Editing a minibinder against a HEAT repeat protein

The target is a HEAT repeat domain-containing protein from Actinomycetes, possibly a single domain of it.

Target sequence: MTSVSMQDVRRVLEPEEPDYAAMSELGTESLPHLRTLLQGDDQMLASKSAYAASLLEGDQGQDVILSAARSDDPVLRVAAASAAANLPGSSATDVLLGLAADEDAGVRKVALSSIPPDVPKELVSRLQDAAAEAEDGTQRQ

Starting minibinder: MSVAEILDELFEENTEYALIIFHFAIIAYKAKLKRLEKKIRKGDSTPELREEVRELKEELVDFMRVKREAKAKLKKKKKQ

All structures and binding effects here are model predictions, not experimental findings.

The first variant changed Ile20 to Glu, Phe24 to Leu and Tyr29 to Ser, all on the binder's second helix. The predicted effect was strongly negative, and the binder could not be placed reliably. Phe24 had sat among the target's Ser47, Tyr51, Val78, Ala79 and Ser82, Ile20 against its Met44 and Val75, and Tyr29 had hydrogen bonded to its Ser113. Shrinking two rings while bringing a charge to a greasy patch probably removed too much support.

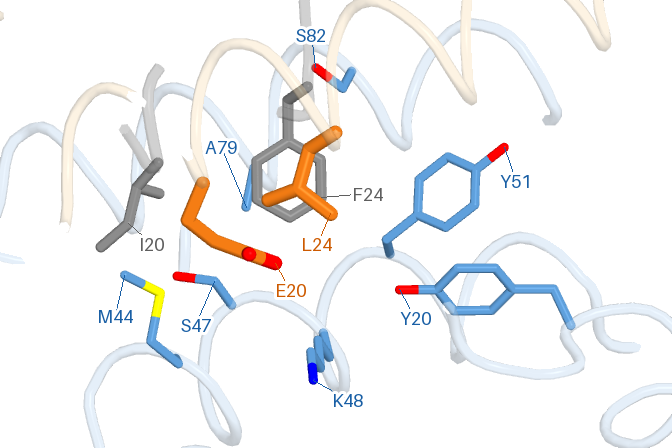
Phe24 to Leu and Ile20 to Glu near the target's Met44, Tyr51 and Ser82, with old side chains gray, new ones orange and target residues blue. These views use one predicted model apiece and draw its polar contacts as dashes; the text goes by what most predictions agree on, which may be fewer bonds.

Ile21 to Pro, with Glu59 to Arg and Phe63 to Leu on the third helix, scored far below the starting design. Again no dependable complex emerged. Ile21 had touched the target's Val78 and Gly106, and Phe63 its Lys109. Proline lacks the backbone hydrogen that a helix needs, so it may have distorted the main binding helix.

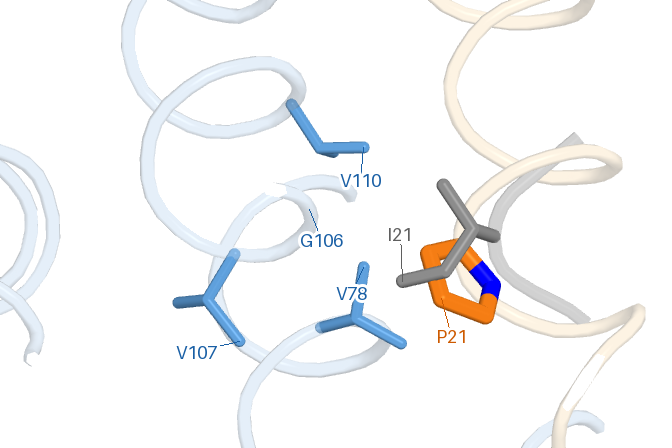
Ile21 to Pro, laid onto the earlier design's pose, near the target's Val78 and Gly106.

Leu19 to Lys, Ile21 to Val and Phe24 to Tyr left predicted binding about the same. Tyr24 kept the ring's contacts and added hydrogen bonds to the target's Ser47 and the backbone of Ser47 and Lys48. The shorter Val21 lost the target's Val78, and Lys19 made no lasting contact, so gains and losses may have cancelled. The starting design stayed.

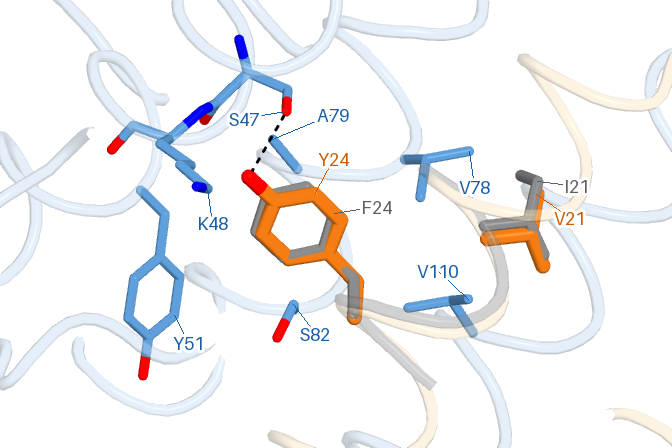
Phe24 to Tyr and Ile21 to Val with the target's Ser47, Lys48, Tyr51 and Val78.

Phe24 to Tyr, this time with Lys32 to Ile and Lys67 to Tyr, brought a large predicted gain. Tyr24 again hydrogen bonded to the target's Ser47 and Lys48. Farther along the second helix, Ile32 met the target's Ala85 and Ser114, where lysine had found no steady partner, and the binder's Arg35 gained a hydrogen bond to the Ala85 backbone. Tyr67, on the third helix, only grazed the target's Glu17. Since Tyr24 had brought no net gain earlier, its companions probably mattered. All three edits were carried forward into the best design so far.

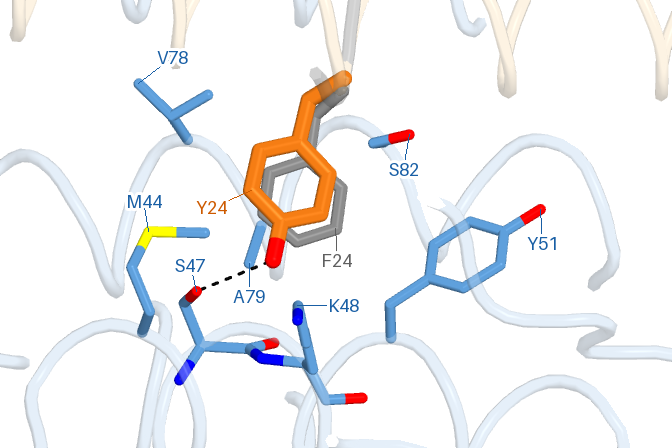
Phe24 to Tyr among the target's Ser47, Lys48, Tyr51, Val78 and Ser82.

The combination of Ile32 to Pro, Leu36 to Gly and Phe63 to Tyr was expected to hurt badly. Position 32 let go of the target's Ala85 and Ser114, position 36 of its Pro117, and position 63 lost a faint contact with its Lys109. Proline and glycine both tend to destabilize helices, so this end of the second helix may have lost its shape along with its nonpolar contacts.

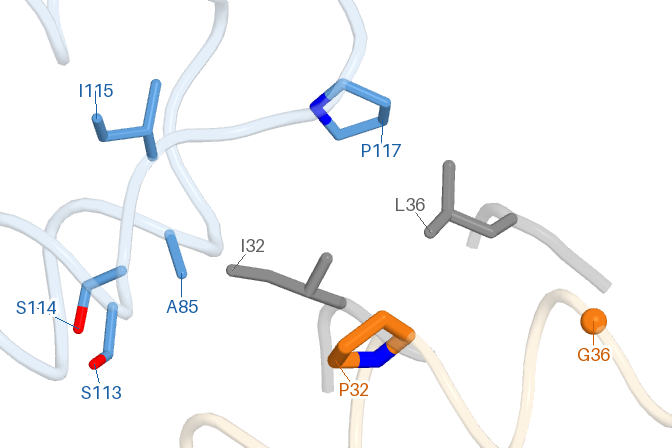
Ile32 to Pro and Leu36 to Gly near the target's Ala85, Ser114 and Pro117.

A variant with His23 to Trp, Tyr24 to Gln and Leu36 to Phe was predicted to bind much more weakly. Trp23 reached the target's Glu17 and Phe36 still rested on its Pro117, but Gln24 lost the tyrosine's hydrogen bonds and only brushed the pocket. A flexible, polar side chain seems a poor substitute for a ring there.

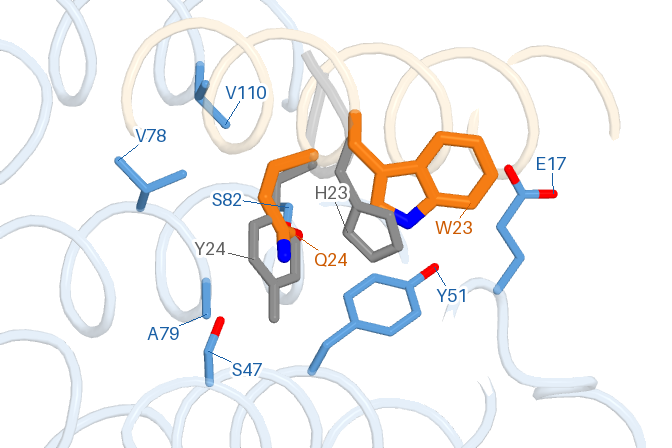
Tyr24 to Gln and His23 to Trp with the target's Glu17, Ser47, Tyr51 and Ser82.

Tyr17 to Trp, Ala31 to Tyr and Arg35 to Lys, spread along the second helix, produced a predicted loss. Trp17 kept the tyrosine's hold on the target's Pro74, Val75 and Asp104 and added Val78 and Val107, while Tyr31 leaned on its Asn86. Lys35 kept the hydrogen bond to the target's Ala85 but gave up Leu87, Pro117 and a salt bridge with Asp118. Those losses, or crowding by the larger rings, could have outweighed the new contacts.

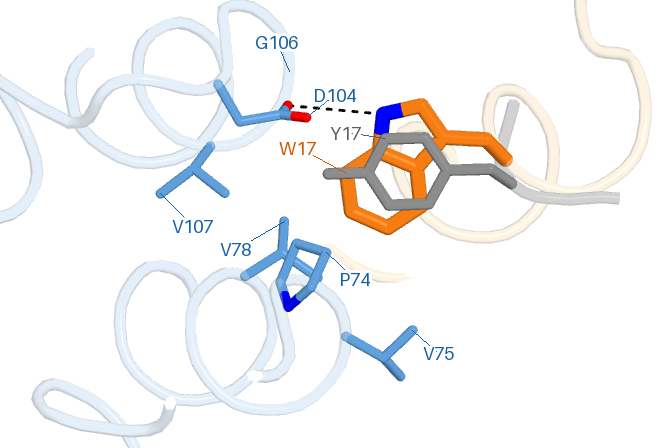
Tyr17 to Trp near the target's Pro74, Val75, Val78, Asp104 and Val107.

Changing Tyr17 to Val, Ile20 to Tyr and Lys71 to Leu scored far below the best design so far. Val17 reached only the target's Val75, losing Pro74 and the hydrogen bond to Asp104. The binder's new Tyr20 met the same partners as isoleucine had. On the third helix, uncharged Leu71 could not keep the salt bridges to the target's Glu16 and Glu17. Lost reach and lost charge pairing were both plausible causes.

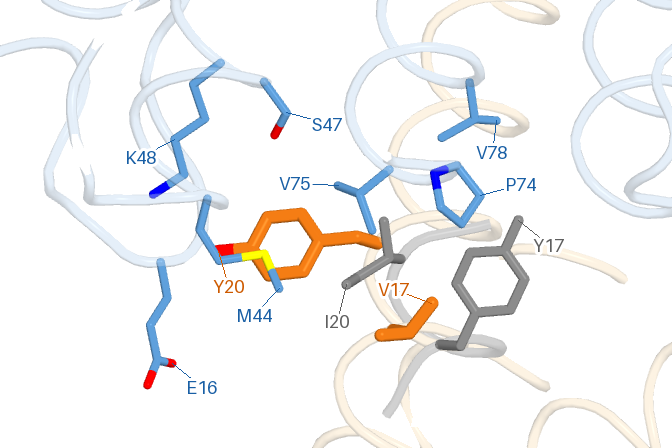
Tyr17 to Val and Ile20 to Tyr with the target's Met44, Pro74 and Val75.

For Leu7 to Phe, Tyr17 to Met and Ile27 to Leu, the predicted effect was positive. Met17 gave up the hydrogen bond to the target's Asp104 but lay against Pro74, Val75 and Val78, a nonpolar patch that should suit a flexible, greasy side chain. Leu27 kept isoleucine's contacts with the target's Tyr20 and Tyr51, and position 7, on the first helix, stayed out of the interface. This became the best design so far, with all three edits retained.

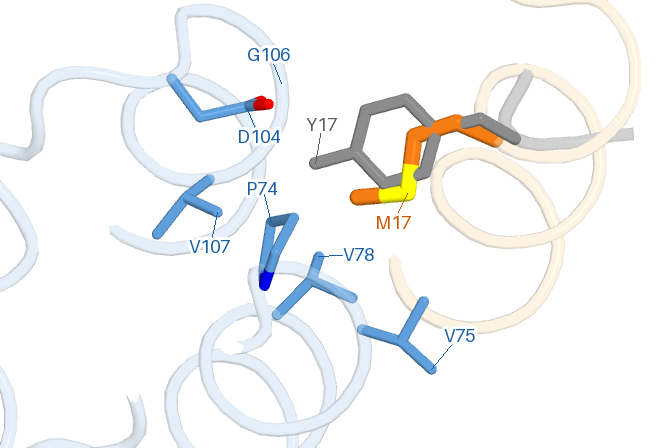
Tyr17 to Met beside the target's Pro74, Val75, Val78 and Asp104.

Ser2 to Lys, Arg35 to Lys and Lys73 to Leu made no clear difference to predicted binding and were not kept. Positions 2 and 73 had no steady contact before or after. Lys35 lost the salt bridge to the target's Asp118 but preserved the backbone hydrogen bonds to Ala85 and Leu87 and the contact with Pro117. That suggested the salt bridge was dispensable, and that lysine alone might not explain the earlier loss.

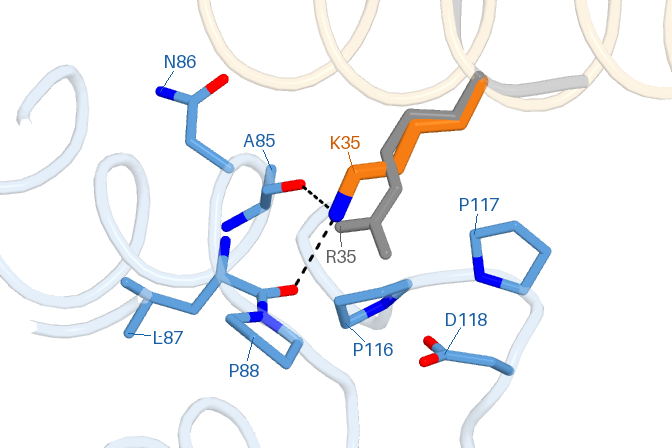
Arg35 to Lys with the target's Ala85, Leu87, Pro117 and Asp118.

Two reversals, Met17 to Tyr and Tyr67 to Lys, together with Ile32 to Tyr, were expected to hurt. Tyr17 regained the target's Asp104 but left Val78, and Tyr32 shifted from its Ala85 to Pro116 and Pro117. Lys67 replaced a hydrogen bond to the target's Glu17 with a salt bridge. The result fitted a preference for nonpolar contact at positions 17 and 32, though neither edit was isolated.

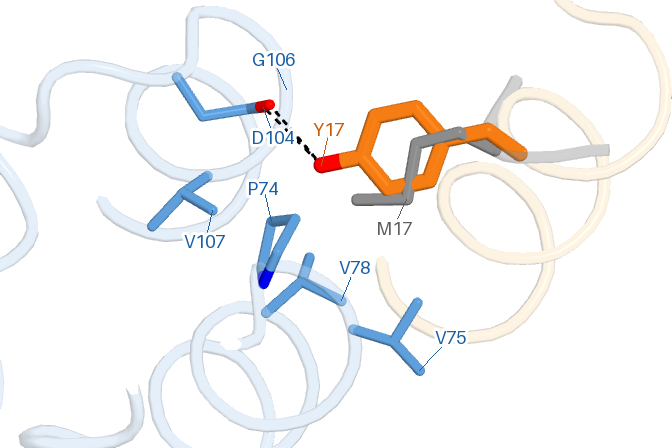
Met17 to Tyr beside the target's Pro74, Val75, Val78 and Asp104.

A large predicted loss followed His23 to Phe, Tyr24 to Asp and Ala25 to Pro. No trustworthy binding position was found. Phenylalanine could not repeat histidine's hydrogen bond to the target's Glu17, aspartate offered a short, charged group in place of the pocket-filling ring, and proline interrupted the middle of the helix. Any of these could have contributed.

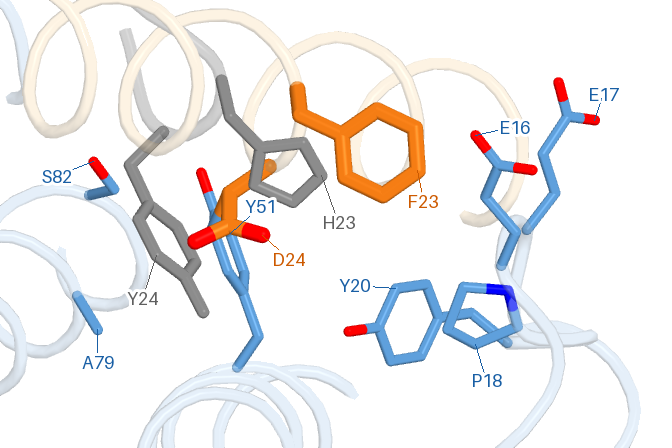
Tyr24 to Asp and His23 to Phe near the target's Glu17, Tyr20, Tyr51 and Ser82.

With Tyr24 to Phe, Tyr29 to Leu and Arg35 to Met, the binder was predicted to bind more weakly. Phe24 still filled the pocket but had no hydroxyl for the target's Ser47 and Lys48. Leu29 hardly reached its Ser113, and Met35 kept only Pro117. Stripping polar groups probably cost useful hydrogen bonds at two separate sites.

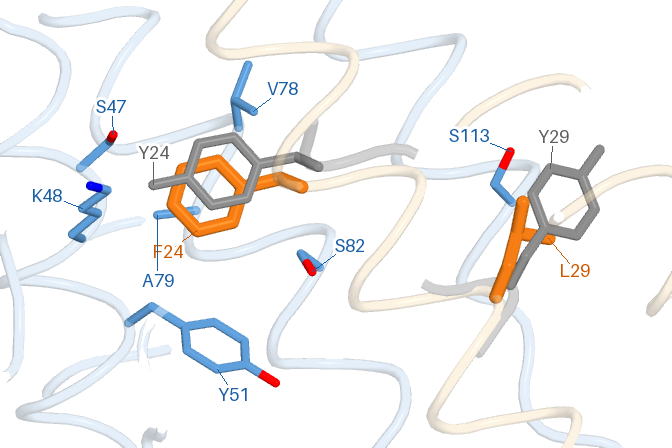
Tyr24 to Phe and Tyr29 to Leu with the target's Ser47, Lys48, Tyr51 and Ser113.

Leu10 to Glu, Ala31 to Leu and Lys71 to Tyr, one on each helix, had a strongly negative predicted effect. Glu10 lost a slight contact with the target's Gly106, and Tyr71 traded a salt bridge with its Glu17 for contact with Glu16. Leu31 still touched the target's Ala85, but the binder's Ile32 no longer did, and Arg35 lost its hydrogen bond to the target's Leu87. The larger residue at 31 may have wedged this end away.

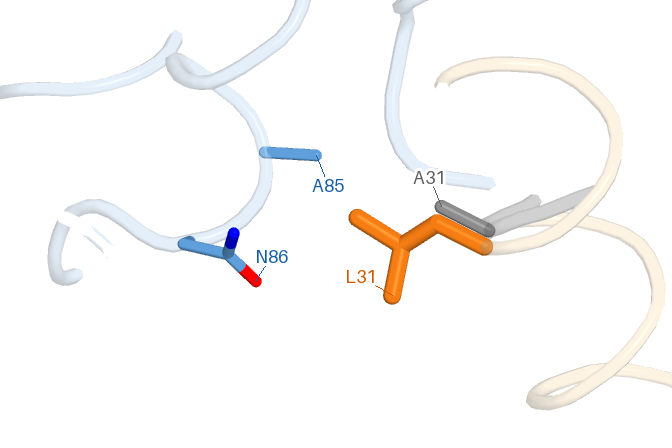
Ala31 to Leu next to the target's Ala85 and Asn86.

Leu10 to Phe, Ile21 to Pro and Tyr67 to Leu scored well below the best design so far, by a large margin. Phe10 gained contact with the target's Gly106 and Lys109, but Pro21 left Gly106 and Leu67 lost the hydrogen bond to the target's Glu17. A turn away from the proline, the binder's Met17 slipped off the target's Pro74 and Val75, consistent with a disturbed helix.

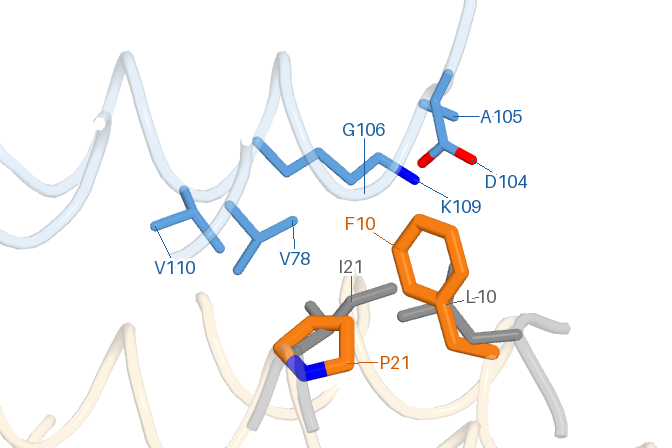
Ile21 to Pro and Leu10 to Phe near the target's Val78, Gly106, Lys109 and Val110.

Met17 to Gln, Ile21 to Val and Arg35 to Asn were expected to hurt considerably. Gln17 hydrogen bonded to the target's Asp104 but abandoned the nonpolar patch, while Val21 still met its Gly106. Asn35 kept only the target's Pro117, apparently too short to reach the Ala85 and Leu87 backbone. Both ends of the binding helix had probably loosened.

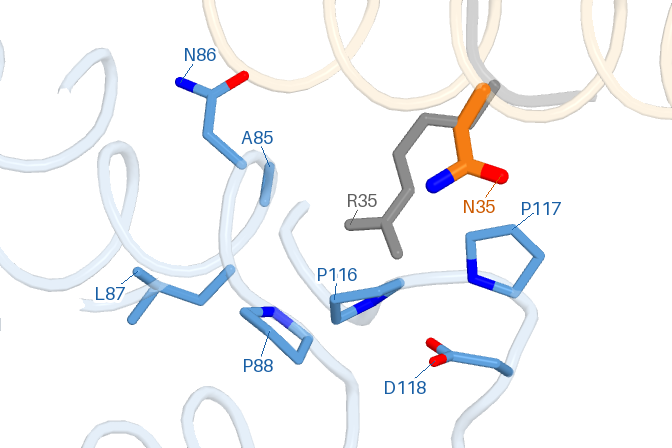
Arg35 to Asn with the target's Ala85, Leu87, Pro117 and Asp118.

Ala28 to Ile, Ile32 to Arg and Lys71 to Arg gave a predicted loss. Ile28 added the target's Ser82 and Ser113, Arg32 exchanged its Ala85 for a hydrogen bond to the Ser113 backbone, and Arg71 paired with both Glu16 and Glu17 on the target. However, the binder's Met17 lost the target's Val75, and Ile20 its Met44. Extra bulk at 28 may have tilted the helix off these nonpolar partners.

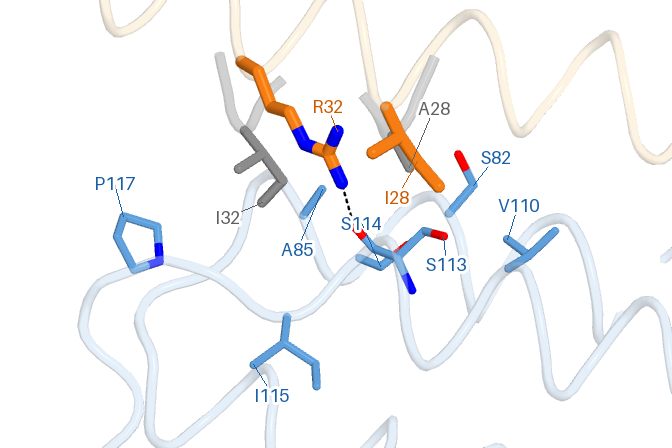
Ala28 to Ile and Ile32 to Arg near the target's Ser82, Ala85, Ser113 and Ser114.

The best design overall carried Leu7 to Phe, Tyr17 to Met, Phe24 to Tyr, Ile27 to Leu, Lys32 to Ile and Lys67 to Tyr. It was predicted to bind far more tightly than the starting design, with a confidently modelled interface.

Final sequence: MSVAEIFDELFEENTEMALIIFHYAILAYKAILKRLEKKIRKGDSTPELREEVRELKEELVDFMRVYREAKAKLKKKKKQ

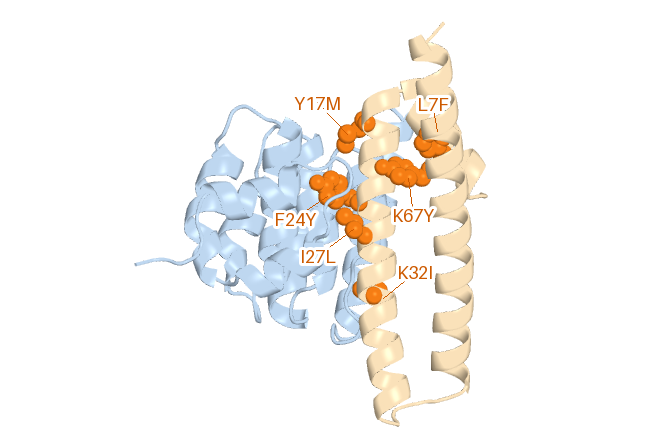
The whole final complex, with the target pale blue, the binder pale orange and side chains that differ from the start as orange spheres.

Although edits always came in groups, the predictions favored a consistent picture: an unbroken second helix with an aromatic ring at position 24, preferably tyrosine, whose hydroxyl could reach the target's Ser47 and Lys48. Around it they favored nonpolar side chains, with Met17 on the target's Pro74, Val75 and Val78, Ile20 on its Met44 and Val75, Leu27 on its Tyr20 and Tyr51, and Ile32 on its Ala85. Position 35 suited a long, positive side chain able to hydrogen bond to the target's backbone at Ala85 and Leu87. On the third helix, a hydrogen bond donor at 67 and a positive charge at 71 complemented the target's Glu17.

The predictions argued against proline or glycine in the binding helix, bulk in place of Ala28 or Ala31, loss of the ring at 24, and short or polar side chains on the nonpolar patch under position 17.